The target was a prophage protein from Pectobacterium, possibly a single domain of it. Its binding site was a largely helical surface with a short stretch of loop at one edge, and the binder was a nanobody (VHH).

Target sequence: MSRQVYEIQCKVEEALHHVKKSKEILDMWLNLIPNDEAREGESIRVAIVMDQVIEAISCLKKAEDMGASKTGGTK

Starting nanobody: QVQLQESGGGLVQPGGSLRLSCAASGSTFSRLIMGWYRQAPGKQREQVATIWRSGETIYADSVKGRFTISRDNAKNTVYLQMNSLKPEDTAVYYCNAISYGPGSPPRESWGQGTQVTVSS

Here is the predicted structure of the unmutated complex.
Amino acid sequence: MSRQVYEIQCKVEEALHHVKKSKEILDMWLNLIPNDEAREGESIRVAIVMDQVIEAISCLKKAEDMGASKTGGTK
Amino acid sequence: QVQLQESGGGLVQPGGSLRLSCAASGSTFSRLIMGWYRQAPGKQREQVATIWRSGETIYADSVKGRFTISRDNAKNTVYLQMNSLKPEDTAVYYCNAISYGPGSPPRESWGQGTQVTVSS
């Protein structure tokens, strides 16, 4: 395992943290805008951003798993 | 263009249940963001539930714990299981689909709606 791969794994974990926080905010946005009235255009834009964030989380989790197999592979 | 067909609406007593279905026509169902919205007379259309391609879901606070959205990608169908229905849930329920991608601007499709009436 190279030092460079380990350092990449650490950055993947940092990115995952930030993207998960963004997902939390988007979740609240979609739930809490009924009295501030989400216009249909606003709701579609937030839903699309959420979709991208969910996909990014999935990709980062896969990268995390690949790094764990190389750096900390047990068994 | 995605076409959407709702079914399952009707008249039900308070405390009752209904299951709404929305069949989507199109080769990209598994890539759609699907949702349910509702509009009562004289009110703005409001989000009820949304389900993303991943299966992640969100609900309006007024329906949490009573309604469940789900999707069956093999049948190109999204469902809304509505339990413990209240008169306040009376509305026309609309299915919604959002598609987008590289070279494809976001597109939103709506069904014609299905009436749900909760009345004693």

Residues were numbered sequentially along each chain, not by an antibody scheme. At the site, the target's nonpolar L30, I44, A47, I48, M50 and I54 lay among mostly acidic neighbours, including D27, E37, E40, D51 and E55. Every structure and outcome described here was computed rather than measured. Each trial modified the best design so far, termed the template.

## Trial 1: S54L

S54L, in CDR2, was predicted to improve binding and entered the template. Serine had only grazed target I54, whereas leucine packed against both I54 and E55. The larger nonpolar side chain probably covered helix surface that serine left exposed.

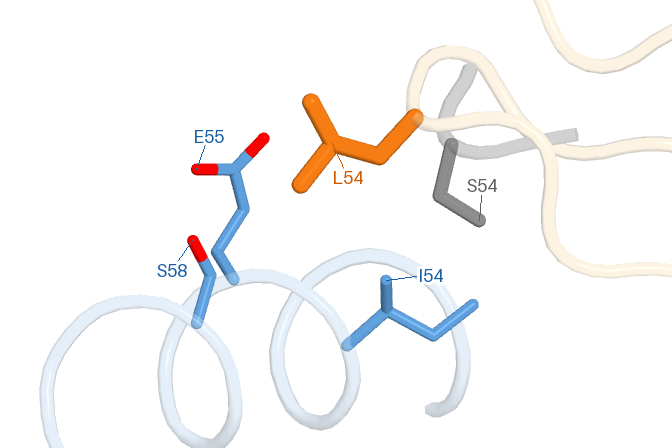
S54L beside target I54, E55 and S58, with the old side chain in gray, the new one in orange and target residues in blue. The close-ups each come from a single predicted structure, whose polar contacts are dashed; the discussion ignores those that don't recur across predictions.

## Trial 2: P106F

The CDR3 substitution P106F ranked far lower than the template. Proline had rested on target I48, but the variant could not be placed reliably, leaving its contacts unknown. In this template, the loop may have been unable to accommodate a bulky aromatic ring.

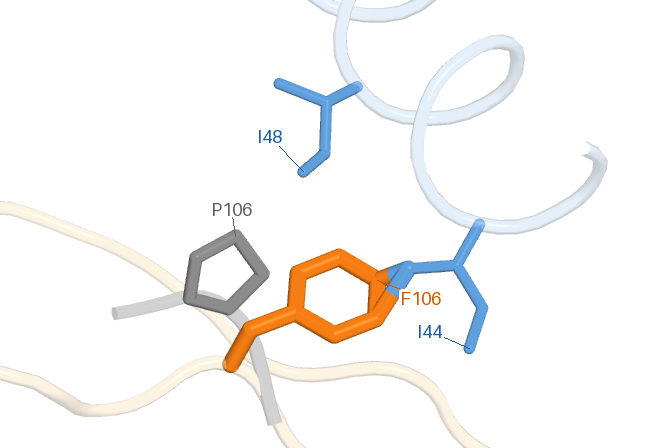
P106F with target I44 and I48.

## Trial 3: I58V+Y100S+P106E

I58V+Y100S+P106E was predicted to impair binding severely. In the template, binder I58 contacted target D27 and L30, while binder Y100 and P106 both covered target I48. No dependable complex emerged for the variant. Reduced packing and a new negative charge near an acidic surface were plausible causes, but could not be separated.

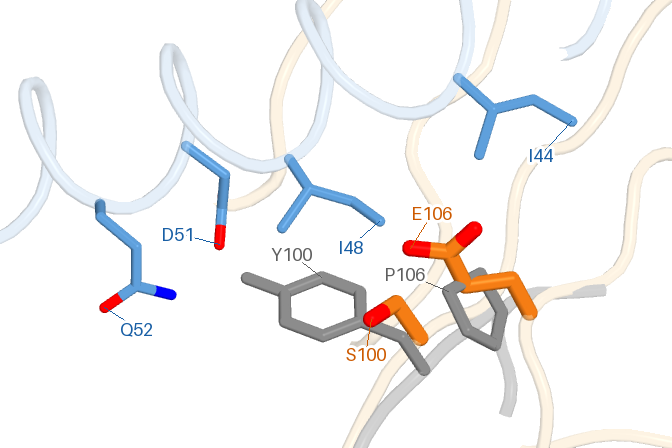
Y100S and P106E with target I44, I48, D51 and Q52.

## Trial 4: Y100L

With Y100L, predicted affinity was lower. This CDR3 tyrosine had packed against target I48 and D51 and hydrogen-bonded to D51 and Q52. The variant's placement was uncertain, but a leucine side chain cannot form such bonds, which may explain the loss.

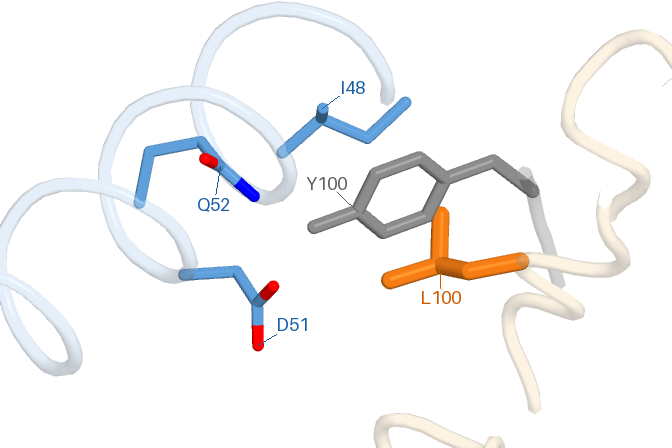
Y100L with target I48, D51 and Q52.

## Trial 5: R31F+Y59F+I98R

The combination R31F+Y59F+I98R ranked far lower and gave no trustworthy binding geometry. Binder R31, in CDR1, had lacked a stable contact, and Y59, in CDR2, had merely brushed target N31. I98, in CDR3, had sat against target I44 and I48. A charge on that nonpolar patch was a likely liability, although I98R was not tested alone.

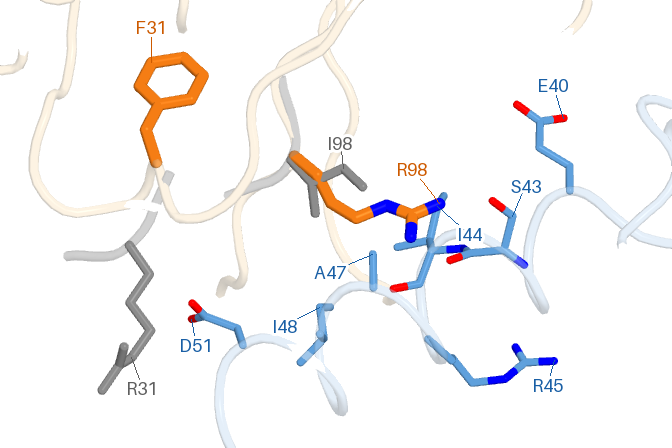
I98R and R31F, laid onto the template's pose, with target residues including I44, A47, I48 and D51.

## Trial 6: L54F

L54F was predicted to be harmful. The binder's leucine had fitted against target I54 and E55, and no reliable arrangement was found with phenylalanine. Taken with the serine comparison, this suggested that the position suited a medium aliphatic side chain better than a broad, rigid ring.

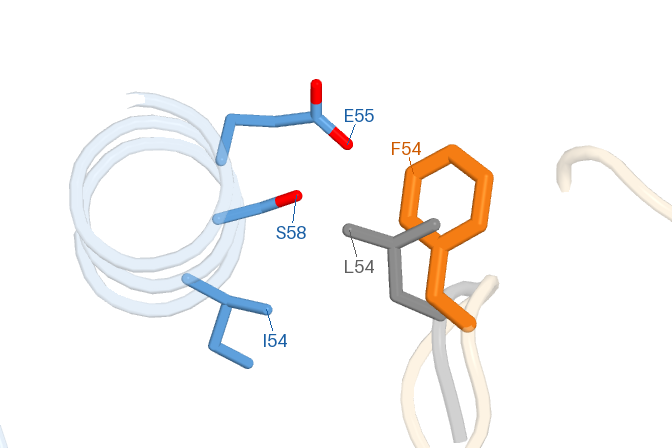
L54F with target I54, E55 and S58.

## Trial 7: E56L+Y59F+E108Q

Predicted affinity fell with E56L+Y59F+E108Q. In CDR2, L56 kept the packing against target K23 and I54 and added M50, but lost the salt bridge to K23. Binder F59 still only skimmed target N31. In CDR3, Q108 stayed on target I44 and removed a negative charge near target E40, while framework E46 gained a contact with target N35. The lost salt bridge may have outweighed these apparent gains, though no substitution was isolated.

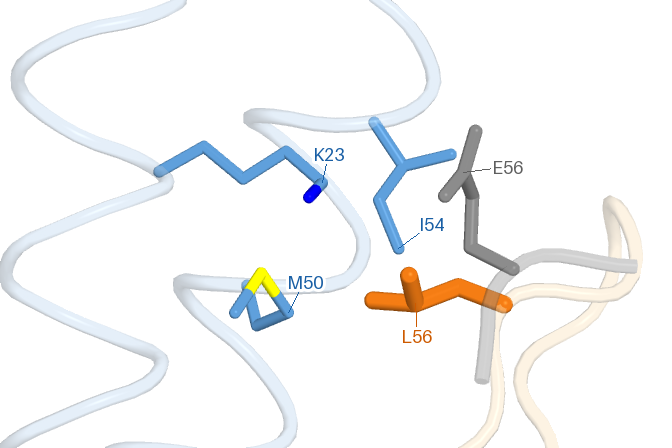
E56L with target K23, M50 and I54.

## Trial 8: Y100M

Y100M ranked lower than the template, and the variant's position on the target was unresolved. Methionine is flexible and packs readily, but it presumably could not replace the tyrosine's hydrogen bonds to target D51 and Q52.

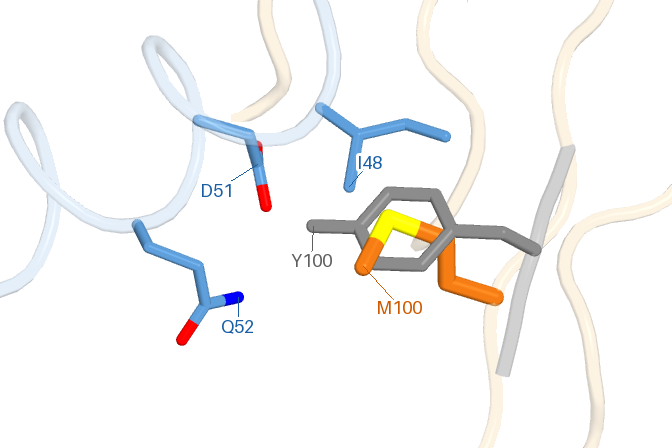
Y100M with target I48, D51 and Q52.

## Trial 9: M34L+I58R+E108A

M34L+I58R+E108A was predicted to be helpful, and all three substitutions were carried forward. In CDR2, isoleucine had simply lain against target D27 and L30. Arginine kept the L30 contact, formed a salt bridge with D27 and hydrogen-bonded to target N31. Binder A108 still touched target I44, without placing a like charge beside target E40. L34, in CDR1, made no persistent contact, and framework E46 reached target N35. Better charge matching was a reasonable explanation, but the credit belonged to the set.

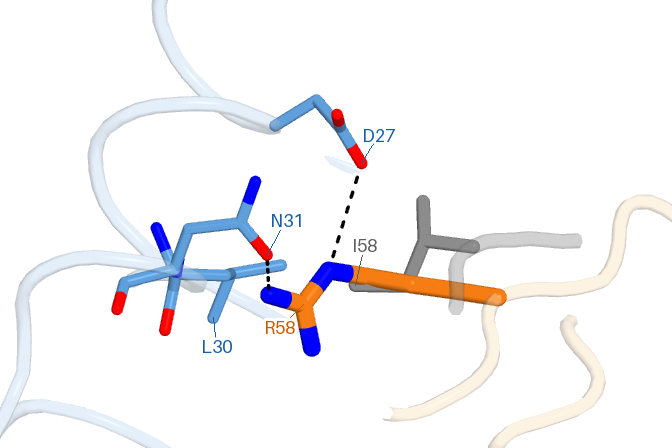
I58R with target D27, L30 and N31.

## Trial 10: Y100N

Y100N was predicted to impair binding. Asparagine retained contact with target I48 but lost the packing against D51 and the hydrogen bonds to D51 and Q52. Polarity alone thus seemed insufficient without the tyrosine's reach.

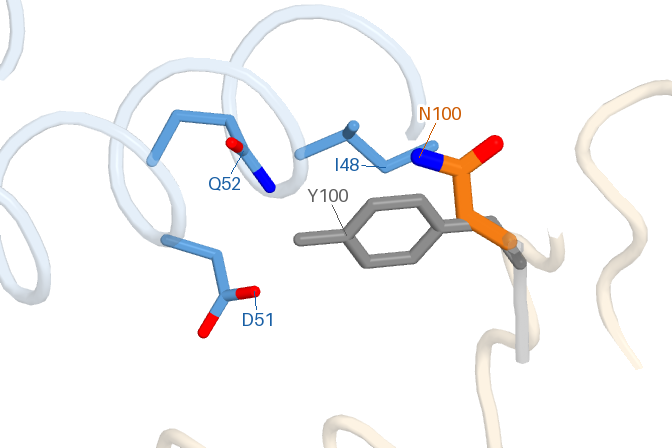
Y100N with target I48, D51 and Q52.

## Trial 11: P106F

On the current template, P106F raised predicted affinity and was retained. Where proline had touched only target I48, phenylalanine spread across target I44, R45 and I48. The framework contacts shifted as well: binder Y37 met target E40, binder Q44 hydrogen-bonded to the backbone of target E37, and binder R45 packed against E37. Binder E46 left target N35.

The same substitution had ranked far lower in trial 2, and the two templates differed only by M34L+I58R+E108A. The smaller residue at nearby position 108 may have made room for the ring, although the contacts did not establish this.

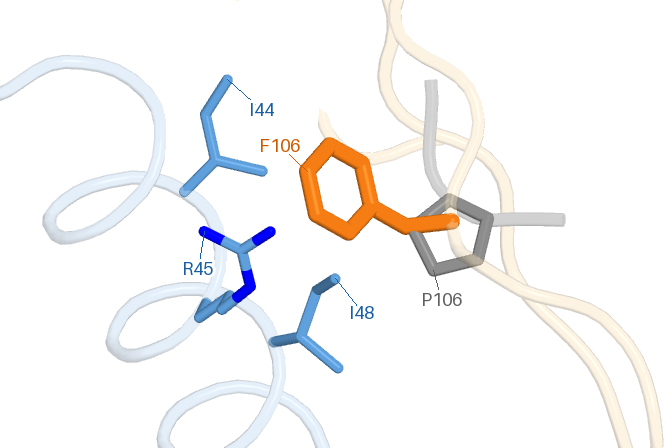
P106F with target I44, R45 and I48.

## Trial 12: I33W

I33W, in CDR1, was predicted to be very harmful. Isoleucine had contacted target I48 and D51, whereas tryptophan lay against I44 and A47. Binder F106 lost target I44 and R45, and binder R45 lost its packing on target E37, although binder R53 gained a backbone hydrogen bond to target D51. The large indole probably crowded an already occupied patch.

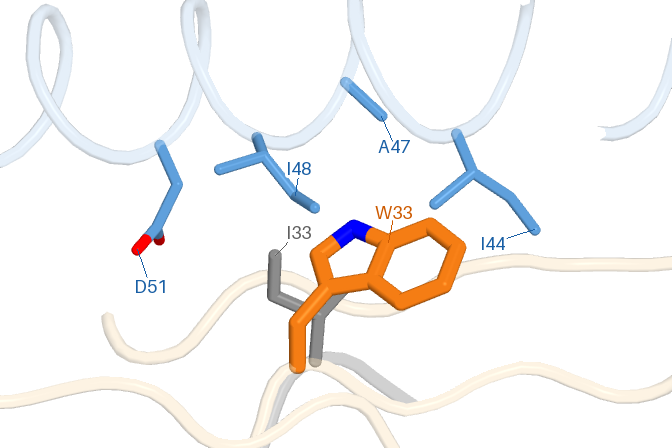
I33W with target I44, A47, I48 and D51.

## Trial 13: Y100L

Retested on the updated template, Y100L again ranked lower. Leucine preserved the packing against target I48 and D51 but not the hydrogen bonds to D51 and Q52, supporting the inference that those bonds mattered. Binder W110 gained packing and a hydrogen bond with target E40, while binder Y37, Q44 and F106 lost interactions with target E40, E37 and I44, respectively.

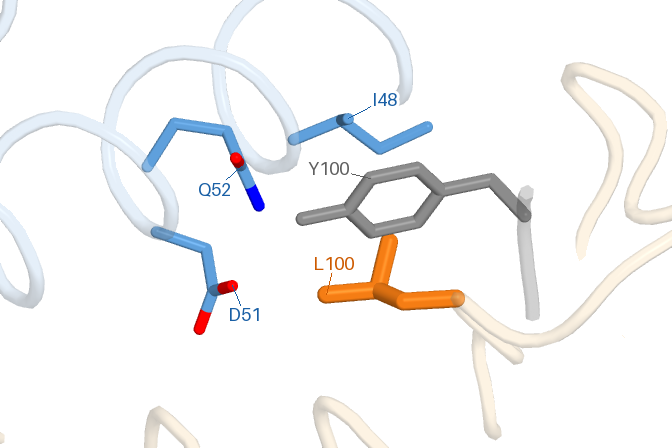
Y100L with target I48, D51 and Q52.

## Trial 14: G103D

G103D was predicted to be harmless, ranking about level with the template, and was not carried forward. Neither residue at this CDR3 position engaged the target consistently, which probably explained why the added charge was tolerated.

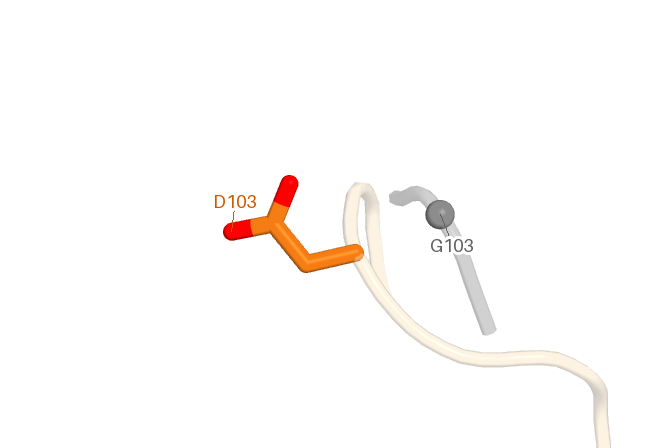
G103D, with no target residue close enough to be drawn.

## Trial 15: I33V+R53L+Y100G

Predicted affinity was far lower with I33V+R53L+Y100G, and no credible complex was obtained. All three original residues had contacted target D51. The substitutions shortened binder I33 and removed the groups behind the salt bridges of R53 and the hydrogen bonds of Y100, so any or all could have contributed.

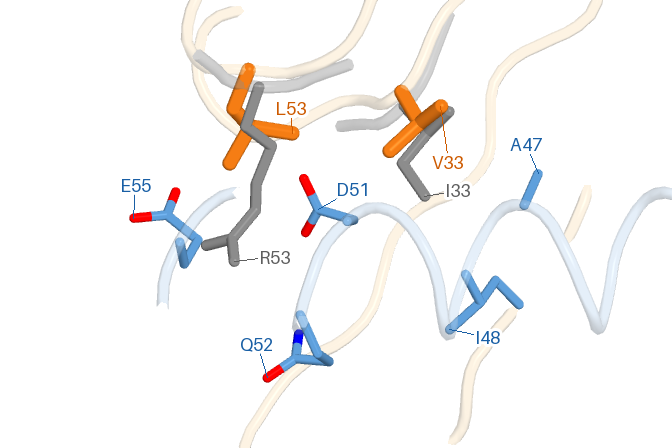
R53L and I33V with target A47, I48, D51, Q52 and E55.

## Trial 16: R53Y

R53Y, in CDR2, ranked far lower. Arginine had formed salt bridges with target D51 and E55, which tyrosine scarcely reached. Binder R31 picked up a salt bridge to E55, but binder Q44 and R45 lost their hydrogen bond and packing, respectively, with target E37. The acidic pair appeared to need a positive charge delivered from position 53.

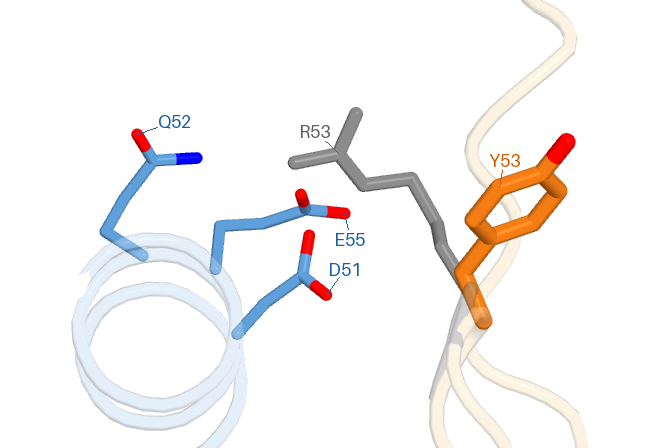
R53Y with target D51, Q52 and E55.

## The resulting design

The best design was that of trial 11, carrying M34L+S54L+I58R+P106F+E108A. It ranked far higher than the starting nanobody, and its interface was predicted with moderate confidence.

Final sequence: QVQLQESGGGLVQPGGSLRLSCAASGSTFSRLILGWYRQAPGKQREQVATIWRLGETRYADSVKGRFTISRDNAKNTVYLQMNSLKPEDTAVYYCNAISYGPGSPFRASWGQGTQVTVSS

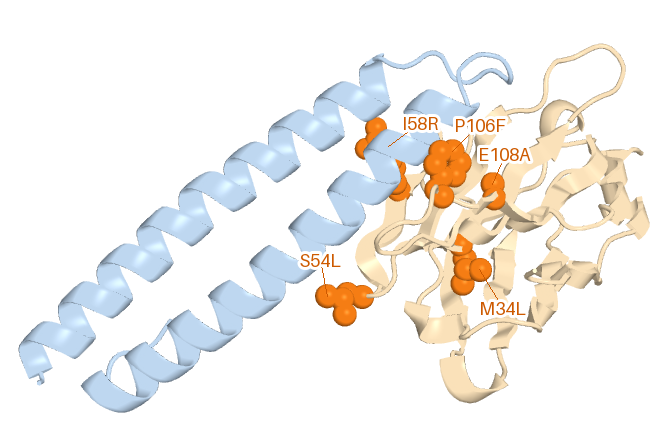
The final complex, with the target in pale blue, the binder in pale orange and side chains that differ from the start as orange spheres.

The predictions favored a binder that covered the target's nonpolar patches with closely fitting side chains. Binder I33, I98 and F106 surrounded target I48, and binder L54 lay against target I54 and E55. Binder W52, never varied, spanned target L30, A47, M50, D51 and I54. Phenylalanine at 106 was favored only once M34L+I58R+E108A was present.

Around this core, the predictions favored complementary polar groups: arginine at 53 for target D51 and E55, and tyrosine at 100 for target D51 and Q52. Evidence from combined substitutions also pointed to glutamate at 56 for target K23, a small neutral residue at 108, and arginine at 58. That arginine kept its contacts with target L30 and N31 in the final model, though not its salt bridge to D27. Framework Y37, Q44, R45 and Q47 secured the edge formed by target N35, E37 and E40. The changes to avoid, by these predictions, were large aromatics at 33 or 54, replacement of R53 or Y100 and, more tentatively, a charge at 98 or an acidic residue at 106.